# Shaping a nanobody against an acyl carrier protein

The target is an acyl carrier protein from Campylobacterales, possibly a single domain of it: MDKENFKLLLKKANFNKRTFSQYLGLKYQSVNSWGNNGRNIPYWVESWLNLYIDNNRCKKIQEMLKDSGICK

The starting binder is this nanobody: QVQLQESGGGLVQAGGSLRLSCTYSGQISRILMMGWFRQAPGKERETVATIFWKGGLTQYADAVKGRFTISRDNAKDTVYLEMNSLKPEDTAVYYCASRRLSDGSDEFDNWGQGTQVTVSS

Here is the predicted structure of the unmutated complex.
């Protein structure tokens, strides 16, 4: 995953680098260095962000169905 | 280091249910994820389910989706694998493992001893 895709996934997850680092218990300086000077973005980051985004969409859909009275 | 201890294995009839437990201790602040793996005789070890430490986000092998649930109870320092609708092909030794947040490895690097699950027809 490159820096641009990382920024896009952060935005889709409603994070920035600072809030992402706080949520995961990472140092901001580490997250901010990813993709710079040969420092790769860890492989698990993409997996985590995609799962987080999908989980949030599922929760929103479930809430919408409850509010509509279609599902309990 | 993180220490892992499995329990809850045994013999169960097809269609039955079983819950595996994995208690963990040690330096848990550096855990990225934990998982359950299984190995049947003569087969390679395979991933069953994983759970990310932050957010509790889960992944499952296709063969167990809808039947198995991985979960974590922070109060008991335990990760569970709830197995329902068990089939004879689920027979294996089940292992708990953890993967650390580290620069040098993307592999699960800490493993329990394993617990036998046998599903009879």
């Amino acid at each position: 995953m490159d820096k641009e895709n990382f920024k896009l996934l952060l935005k889709k997850a409603n994070f920035n680098k600072r809030t992402f680092s706080q949520y995961l218990g990472l140092k901001y300086q580490s997250v901010n260095s990813w993709g710079n000077n040969g420092r790769n973005i860890p492989y698990w980051v993409e997996s985590w962000l995609n799962l987080y985004i999908d989980n949030n969409r599922c929760k929103k859909i479930q809430e919408m169905l409850k509010d509509s009275g279609i599902c309990k | 280091q993180v220490q892992l201890q499995e329990s809850g294995g045994g013999l169960v009839q097809a269609g039955g249910s079983l819950r595996l437990s994995c208690t963990y201790s040690g330096q848990i602040s550096r855990i990225l994820m934990m998982g359950w793996f299984r190995q049947a005789p003569g087969k390679e070890r395979e991933t069953v389910a994983t759970i990310f430490w932050k957010g509790g986000l889960t992944q499952y092998a296709d063969a167990v989706k809808g039947r198995f649930t991985i979960s974590r109870d922070n109060a008991k320092d335990t990760v569970y694998l709830e197995m329902n609708s068990l089939k004879p092909e689920d027979t294996a030794v089940y292992y708990c493992a953890s993967r650390r947040l580290s620069d040098g490895s993307d592999e699960f690097d800490n493993w329990g001893q394993g617990t036998q699950v046998t599903v009879s027809s």

Numbering runs sequentially along each chain, with no antibody scheme. The site centres on the target's helical residues W44, W48, L51 and Y52, with L24 and the loop residues L26 and R39 nearby. The binder initially meets it mostly through CDR2, with some help from CDR1 and CDR3.

All structures and binding outcomes here are computed, not measured. Each round makes substitutions in the reference, the best binder so far, and compares the result with it.

## CDR2 and the target's helical face

What is the expected effect of F52I, K54L and L57I together? Probably diminished binding. In the reference, the binder's F52 rests on the target's W44, W48 and L51, its K54 touches L24 and hydrogen-bonds through the backbone to W48, and its L57 covers the helix from W48 to N55. The variant cannot be placed confidently, and no single substitution can be blamed.

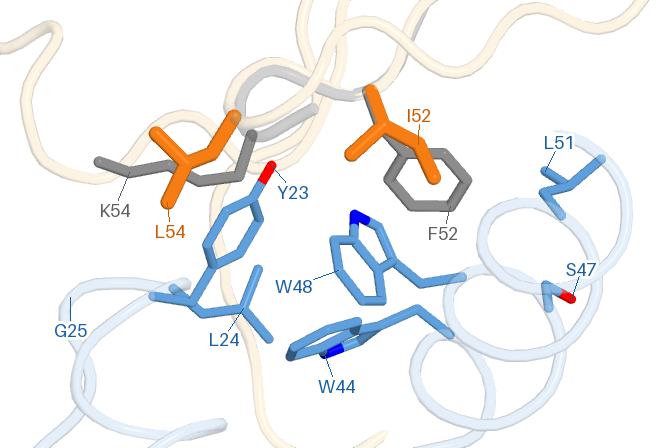
K54L and F52I, overlaid on the reference pose near the target's L24, W44, W48 and L51, with old side chains gray, new ones orange and target residues blue. Here and below, any dashes link polar atoms that lie close in one sampled model; the discussion ignores those that don't recur across predictions.

Will the target be bound less tightly after F52V alone? Yes, less tightly, by prediction, and the binding position is uncertain. Valine is hydrophobic but short, so it probably cannot span the target's W44, W48 and L51 as the phenyl ring does.

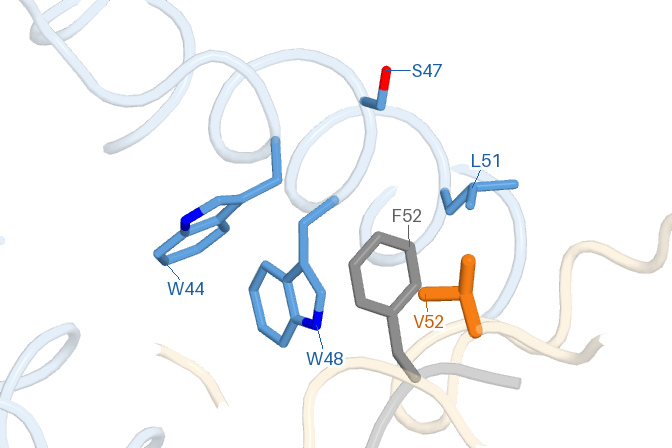
F52V beside the target's W44, S47, W48 and L51.

Does the variant with L57Y and D106K outperform the reference? No, they are predicted to perform alike. Tyrosine keeps leucine's contacts with the target's W48, L51, Y52 and N55, which suggests room for a ring. In CDR3, D106 only grazes the target's Y43, and lysine finds no lasting partner. Neither substitution is kept.

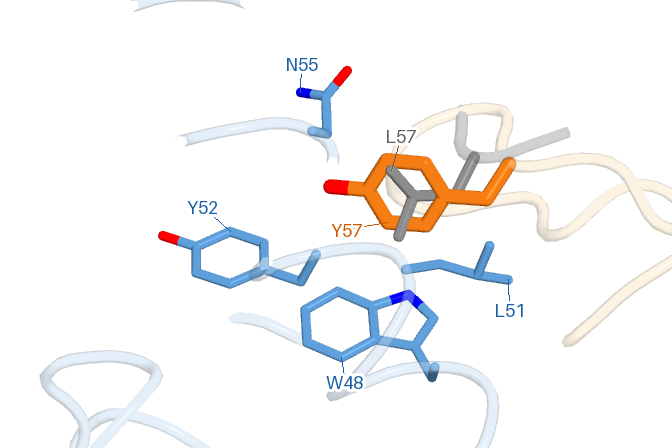
L57Y with the target's W48, L51, Y52 and N55.

Is the pair T58E and Q59I an improvement or a regression? A predicted regression. The binder's T58 brushes the target's L51 and its Q59 lies against it, whereas the variant has no dependable pose. The added charge or the branched isoleucine could be responsible.

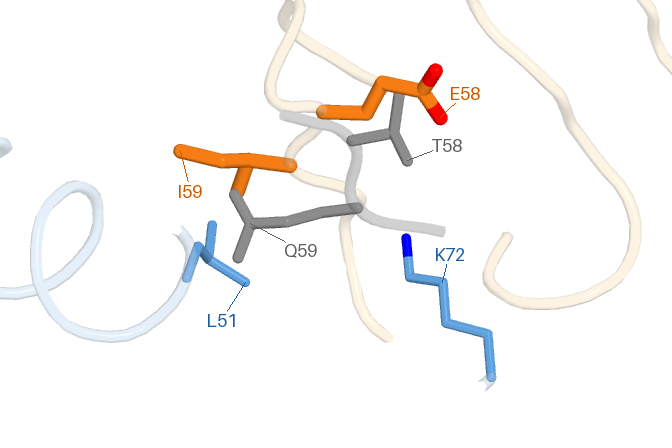
Q59I and T58E near the target's L51 and K72.

True or false: with G55R and D106V, the binder no longer holds the target as well as the reference does. True, it is expected to bind less well. The binder's G55 and D106 only skim the target's Y23 and Y43, respectively, yet the variant's placement is unreliable. Such light contacts do not explain the result, though losing glycine may strain CDR2.

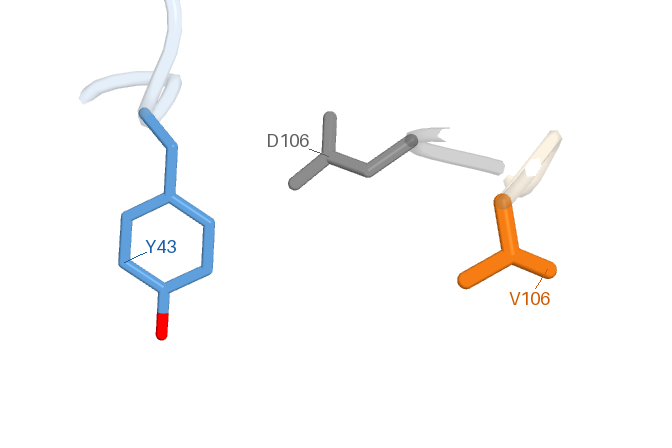
D106V, overlaid on the reference pose beside the target's Y43.

What should we expect from L57N? Probably weaker binding, with no well-defined pose. Asparagine is close to leucine in size but polar, a likely mismatch for the target's W48, L51 and Y52. Since tyrosine is tolerated here, the need seems to be for ample nonpolar surface.

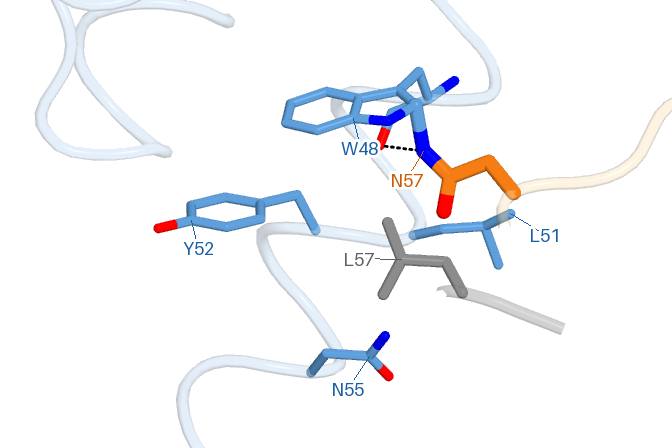
L57N facing the target's W48, L51, Y52 and N55.

## CDR1 and CDR3 around the target's Y43 and W44

Will binding loosen after W53M, R99Q and D103P? No, it is predicted to tighten. Binder position 53 has no steady contact before or after. R99 merely brushes the target's W44, while Q99 lies against Y43 and hydrogen-bonds to it. Proline gives up D103's salt bridge to the target's R39 without finding another partner. The glutamine contact or a stiffer CDR3 may help, but the effects cannot be separated. All three substitutions enter the reference.

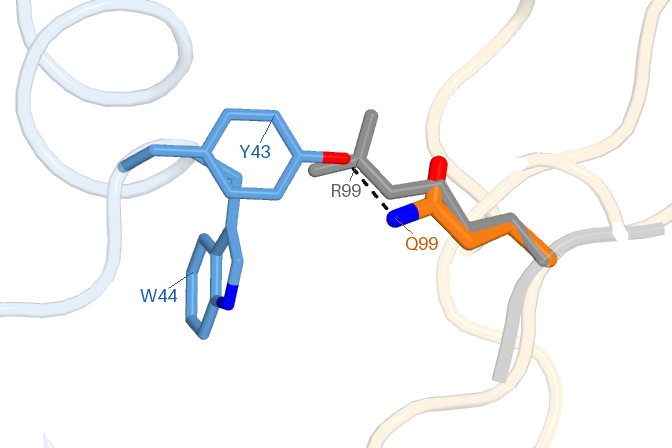
R99Q beside the target's Y43 and W44.

Does the variant with L32Q, F52H and D106Q beat this reference? No, it is predicted to fall far short, and it cannot be docked with confidence. In the reference, the binder's L32 and F52 both press on the target's W44, and its D106 now rests on Y43. Making both of those tryptophan partners more polar plausibly undermines the hydrophobic patch.

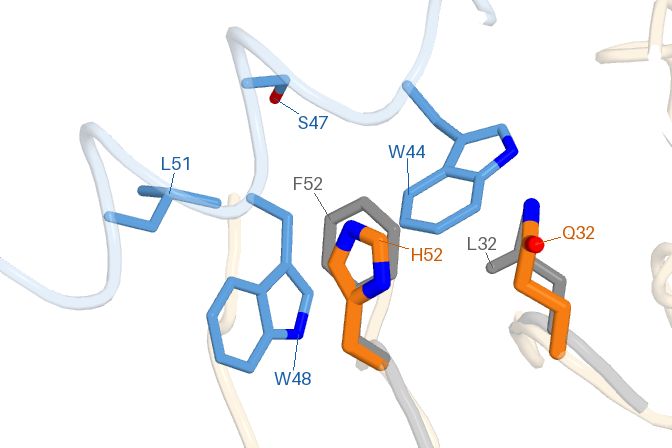
F52H and L32Q, overlaid on the reference pose by the target's W44, S47, W48 and L51.

Is M33R in CDR1 a step forward or back? A large step forward in predicted binding. The residue itself does little at the interface: methionine grazes the target's Y43, and arginine grazes W44. The notable changes are in CDR3. The binder's S102 gains a backbone hydrogen bond to the target's W44, and its P103 settles on S30 and forms a backbone hydrogen bond to W34, although Q99 loses its bond to Y43. Arginine probably acts indirectly, by repositioning the loop. M33R is carried forward.

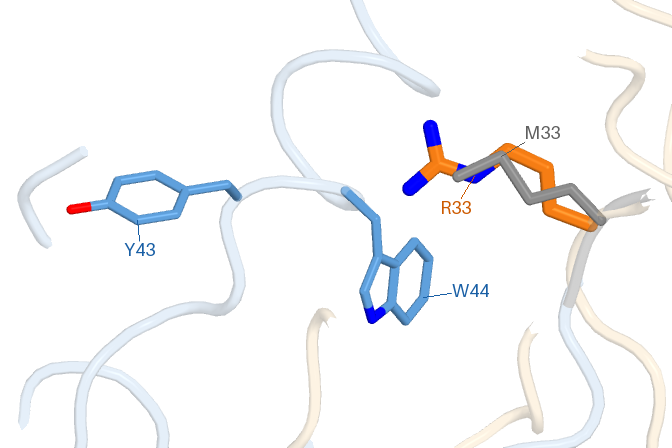
M33R near the target's Y43 and W44.

True or false: L32W, S102L and D106F leave the binder worse off. True, its predicted binding is far poorer, and its pose is in doubt. In the reference, the binder's L32 and S102 both meet the target's W44, while its D106 lies on P42 and Y43 and hydrogen-bonds to the backbone of Y43 and W44. Phenylalanine cannot make those side-chain bonds, and the three larger residues may also crowd the site.

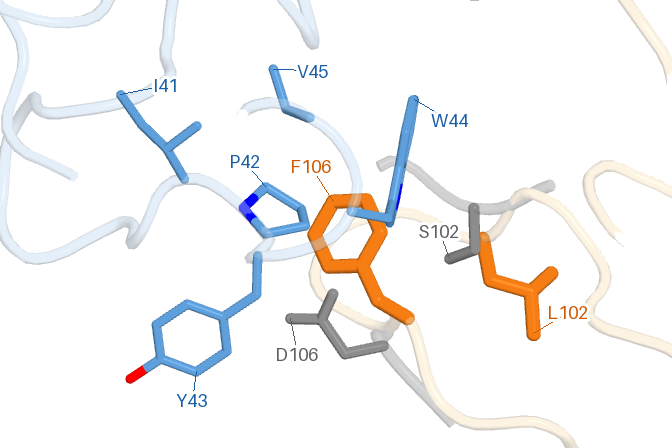
D106F and S102L, overlaid on the reference pose along the target's I41 to V45.

What is the likely outcome of L32F, L101I and P103M? A steep drop in predicted binding, with no trustworthy placement. The reference sets L32 against the target's W44, L101 against G25, L26 and W44, and P103 against L26, S30 and W34. All three replacements are hydrophobic, which suggests that shape matters as well as greasiness.

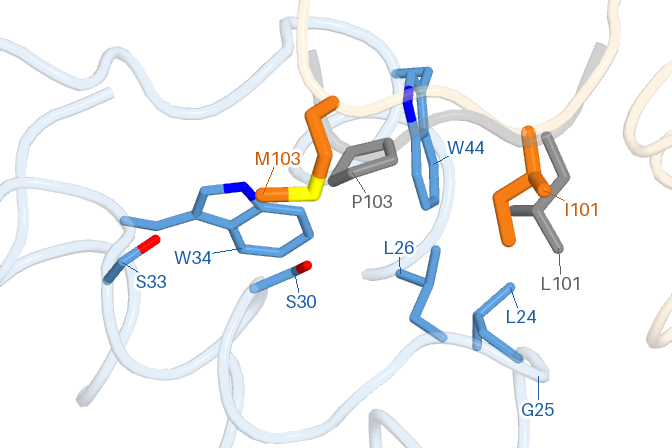
P103M and L101I, overlaid on the reference pose near the target's L26, S30, W34 and W44.

## The rim of the site

Will the target be held less tightly after Q59L? Yes, less tightly in the model. Leucine might seem a natural partner for the target's L51, but it only grazes the residue that glutamine lies against. CDR3 suffers too: the binder's L101 leaves the target's W44, and S102 and P103 lose their backbone hydrogen bonds to W44 and W34. A change at the rim apparently shifts how the whole binder sits.

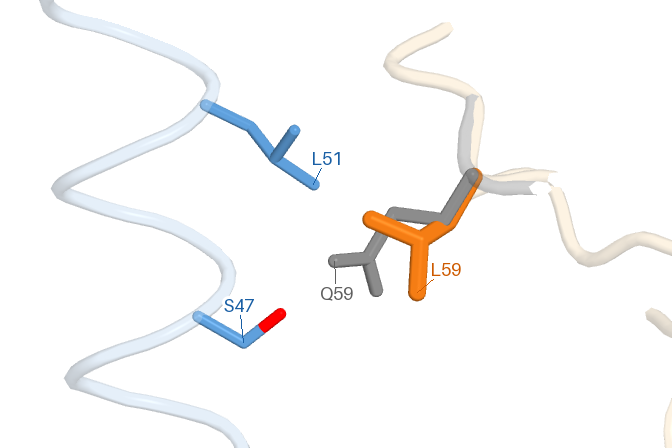
Q59L next to the target's S47 and L51.

Does the variant with G104Y and E107K outperform the reference? Yes, it is predicted to. G104 brushes the target's P42, and tyrosine extends that light touch to S30 and R39. Binder position 107 has no steady contact either way, and the binder's S105 loses a backbone hydrogen bond to the target's W44. These contacts do little to explain the gain, which might reflect loop shape or charge. Both substitutions join the reference.

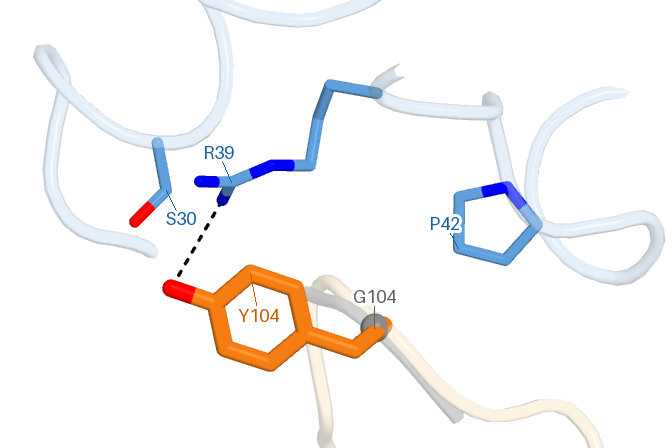
G104Y among the target's S30, R39 and P42.

## The target's tryptophans and their neighbours

Is the pair F52H and L101V an improvement or a regression? A large predicted regression, with an unresolved pose. The binder's F52 now covers the target's W44, S47, W48 and L51, and its L101 reaches G25, L26 and W44. Histidine is more polar and valine shorter, so both may weaken the packing around that shared tryptophan.

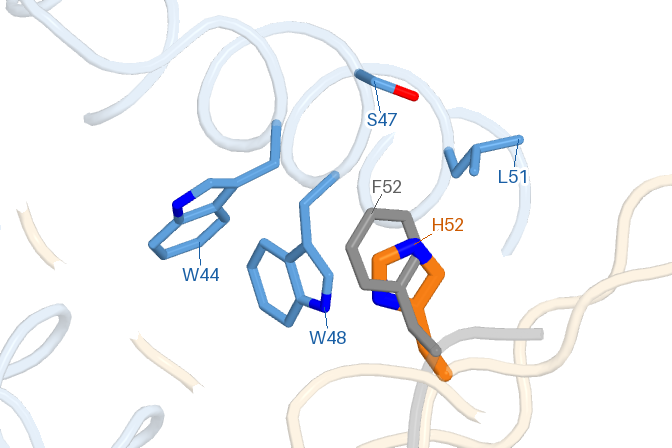
F52H against the target's W44, S47, W48 and L51.

True or false: with Q59P and D106E, the binder falls behind the reference. True, it is modelled to bind far less well. Proline still contacts the target's L51. Glutamate keeps the contact with the target's P42 and the bond to the Y43 backbone, but loses aspartate's packing on Y43 and its bond to W44. The binder's S105 regains its backbone bond to the target's W44, but F52 and L101 both leave that residue, and F52 also leaves S47. The longer acid may fit poorly, though proline could equally distort the binder.

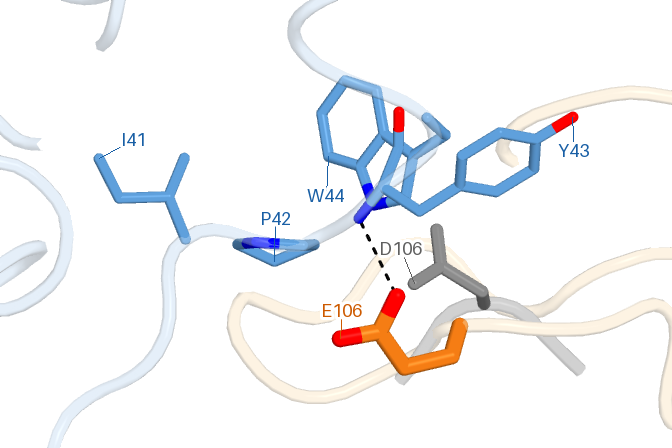
D106E along the target's I41, P42, Y43 and W44.

What do we expect from K54P, S102D and P103I? Probably much weaker binding. P54 keeps lysine's contact with the target's L24 and its backbone bond to W48, but loses Y23. D102 only skims the target's W44, without serine's backbone bond. I103 still touches the target's W34, but gives up the hydrogen bond to it and the contacts with L26 and S30. The binder's F52, L101 and D106 also lose the target's S47, G25 and P42, respectively, suggesting a general loosening.

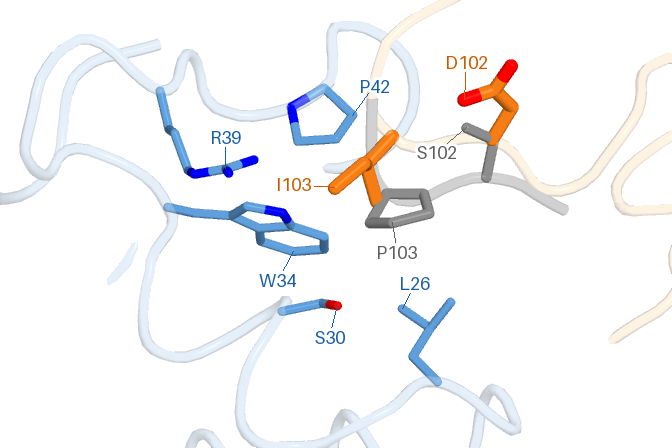
P103I and S102D near the target's L26, S30, W34, R39 and P42.

Will the grip on the target slacken after F52D? Yes, it is predicted to slacken greatly, and no reliable pose emerges. A small charged group replaces the ring lying on the target's W44, S47, W48 and L51. That probably sacrifices packing and puts a carboxylate where it is costly to shed water.

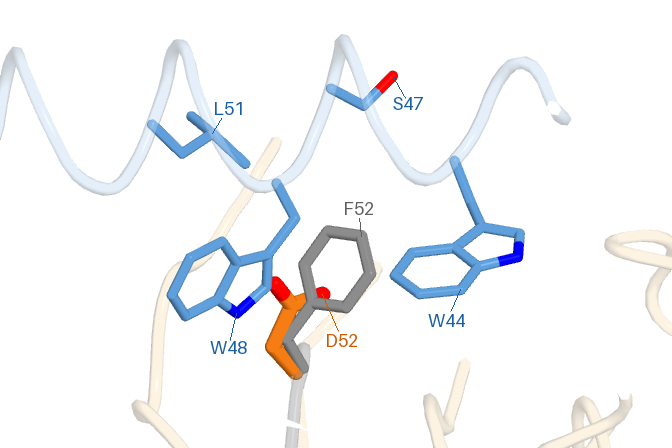
F52D, overlaid on the reference pose by the target's W44, S47, W48 and L51.

Does the variant with F52V and P103G do better than the reference? No, it is expected to do far worse, and where it sits is unclear. Valine at 52 is already unfavorable alone in the starting design. Glycine removes the proline ring that rests on the target's L26, S30 and W34 and may make CDR3 floppier, but its share is unknown.

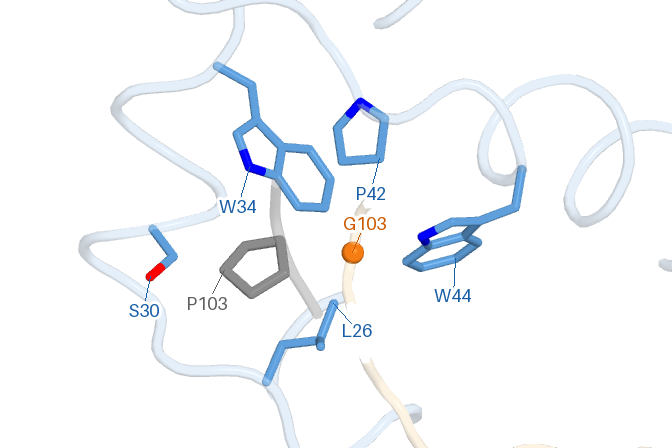
P103G near the target's L26, S30, W34, P42 and W44.

Is the pair Q59F and P103I a gain or a loss? A large loss in predicted binding. Phenylalanine makes no lasting contact where glutamine meets the target's L51. Isoleucine stays on the target's S30 and W34, but loses L26 and the backbone bond to W34, while the binder's L101 slips off G25. Proline may hold the loop in a shape that isoleucine does not, although neither substitution is tested alone.

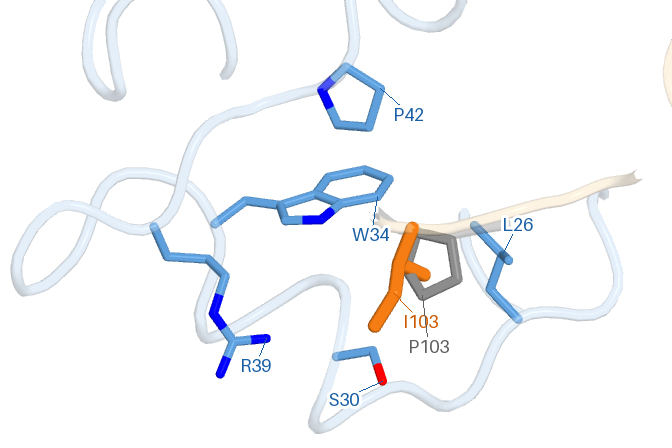
P103I beside the target's L26, S30, W34, R39 and P42.

## The whole interface

The best design overall carries M33R, W53M, R99Q, D103P, G104Y and E107K. It has a confidently modelled interface and is predicted to bind far better than the start.

Its sequence is: QVQLQESGGGLVQAGGSLRLSCTYSGQISRILRMGWFRQAPGKERETVATIFMKGGLTQYADAVKGRFTISRDNAKDTVYLEMNSLKPEDTAVYYCASQRLSPYSDKFDNWGQGTQVTVSS

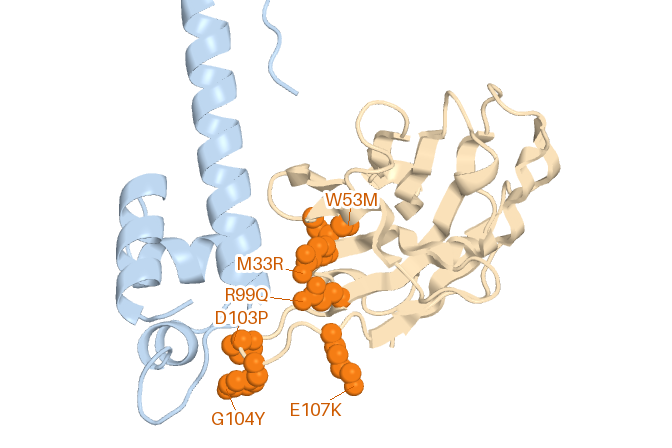
The final complex, with the target pale blue, the binder pale orange and side chains that differ from the start as orange spheres.

So what does this target want? On its helical face of W44, W48, L51 and Y52, the predictions favor broad nonpolar side chains: phenylalanine at binder position 52, and leucine or possibly tyrosine at 57. They favor glutamine over leucine at 59. The binder's L32 and L101 complete the packing on the target's W44, and its K54 meets Y23, L24 and W48, though these three are only ever changed in groups.

Around the target's loops, the predictions favor arginine at binder position 33, apparently to position CDR3. In that arrangement, S102 and P103 make backbone hydrogen bonds to the target's W44 and W34, and the short acid D106 bonds to the backbone of Y43 and W44. The starting salt bridge to the target's R39 appears dispensable.

The models argue against a small or charged residue at 52, a small polar one at 57, and adding hydrophobic groups without regard to shape. Once CDR3 is seated, every variant that replaces S102, P103 or D106 is predicted to bind far worse, so they are best left in place, even though their individual contributions remain untested.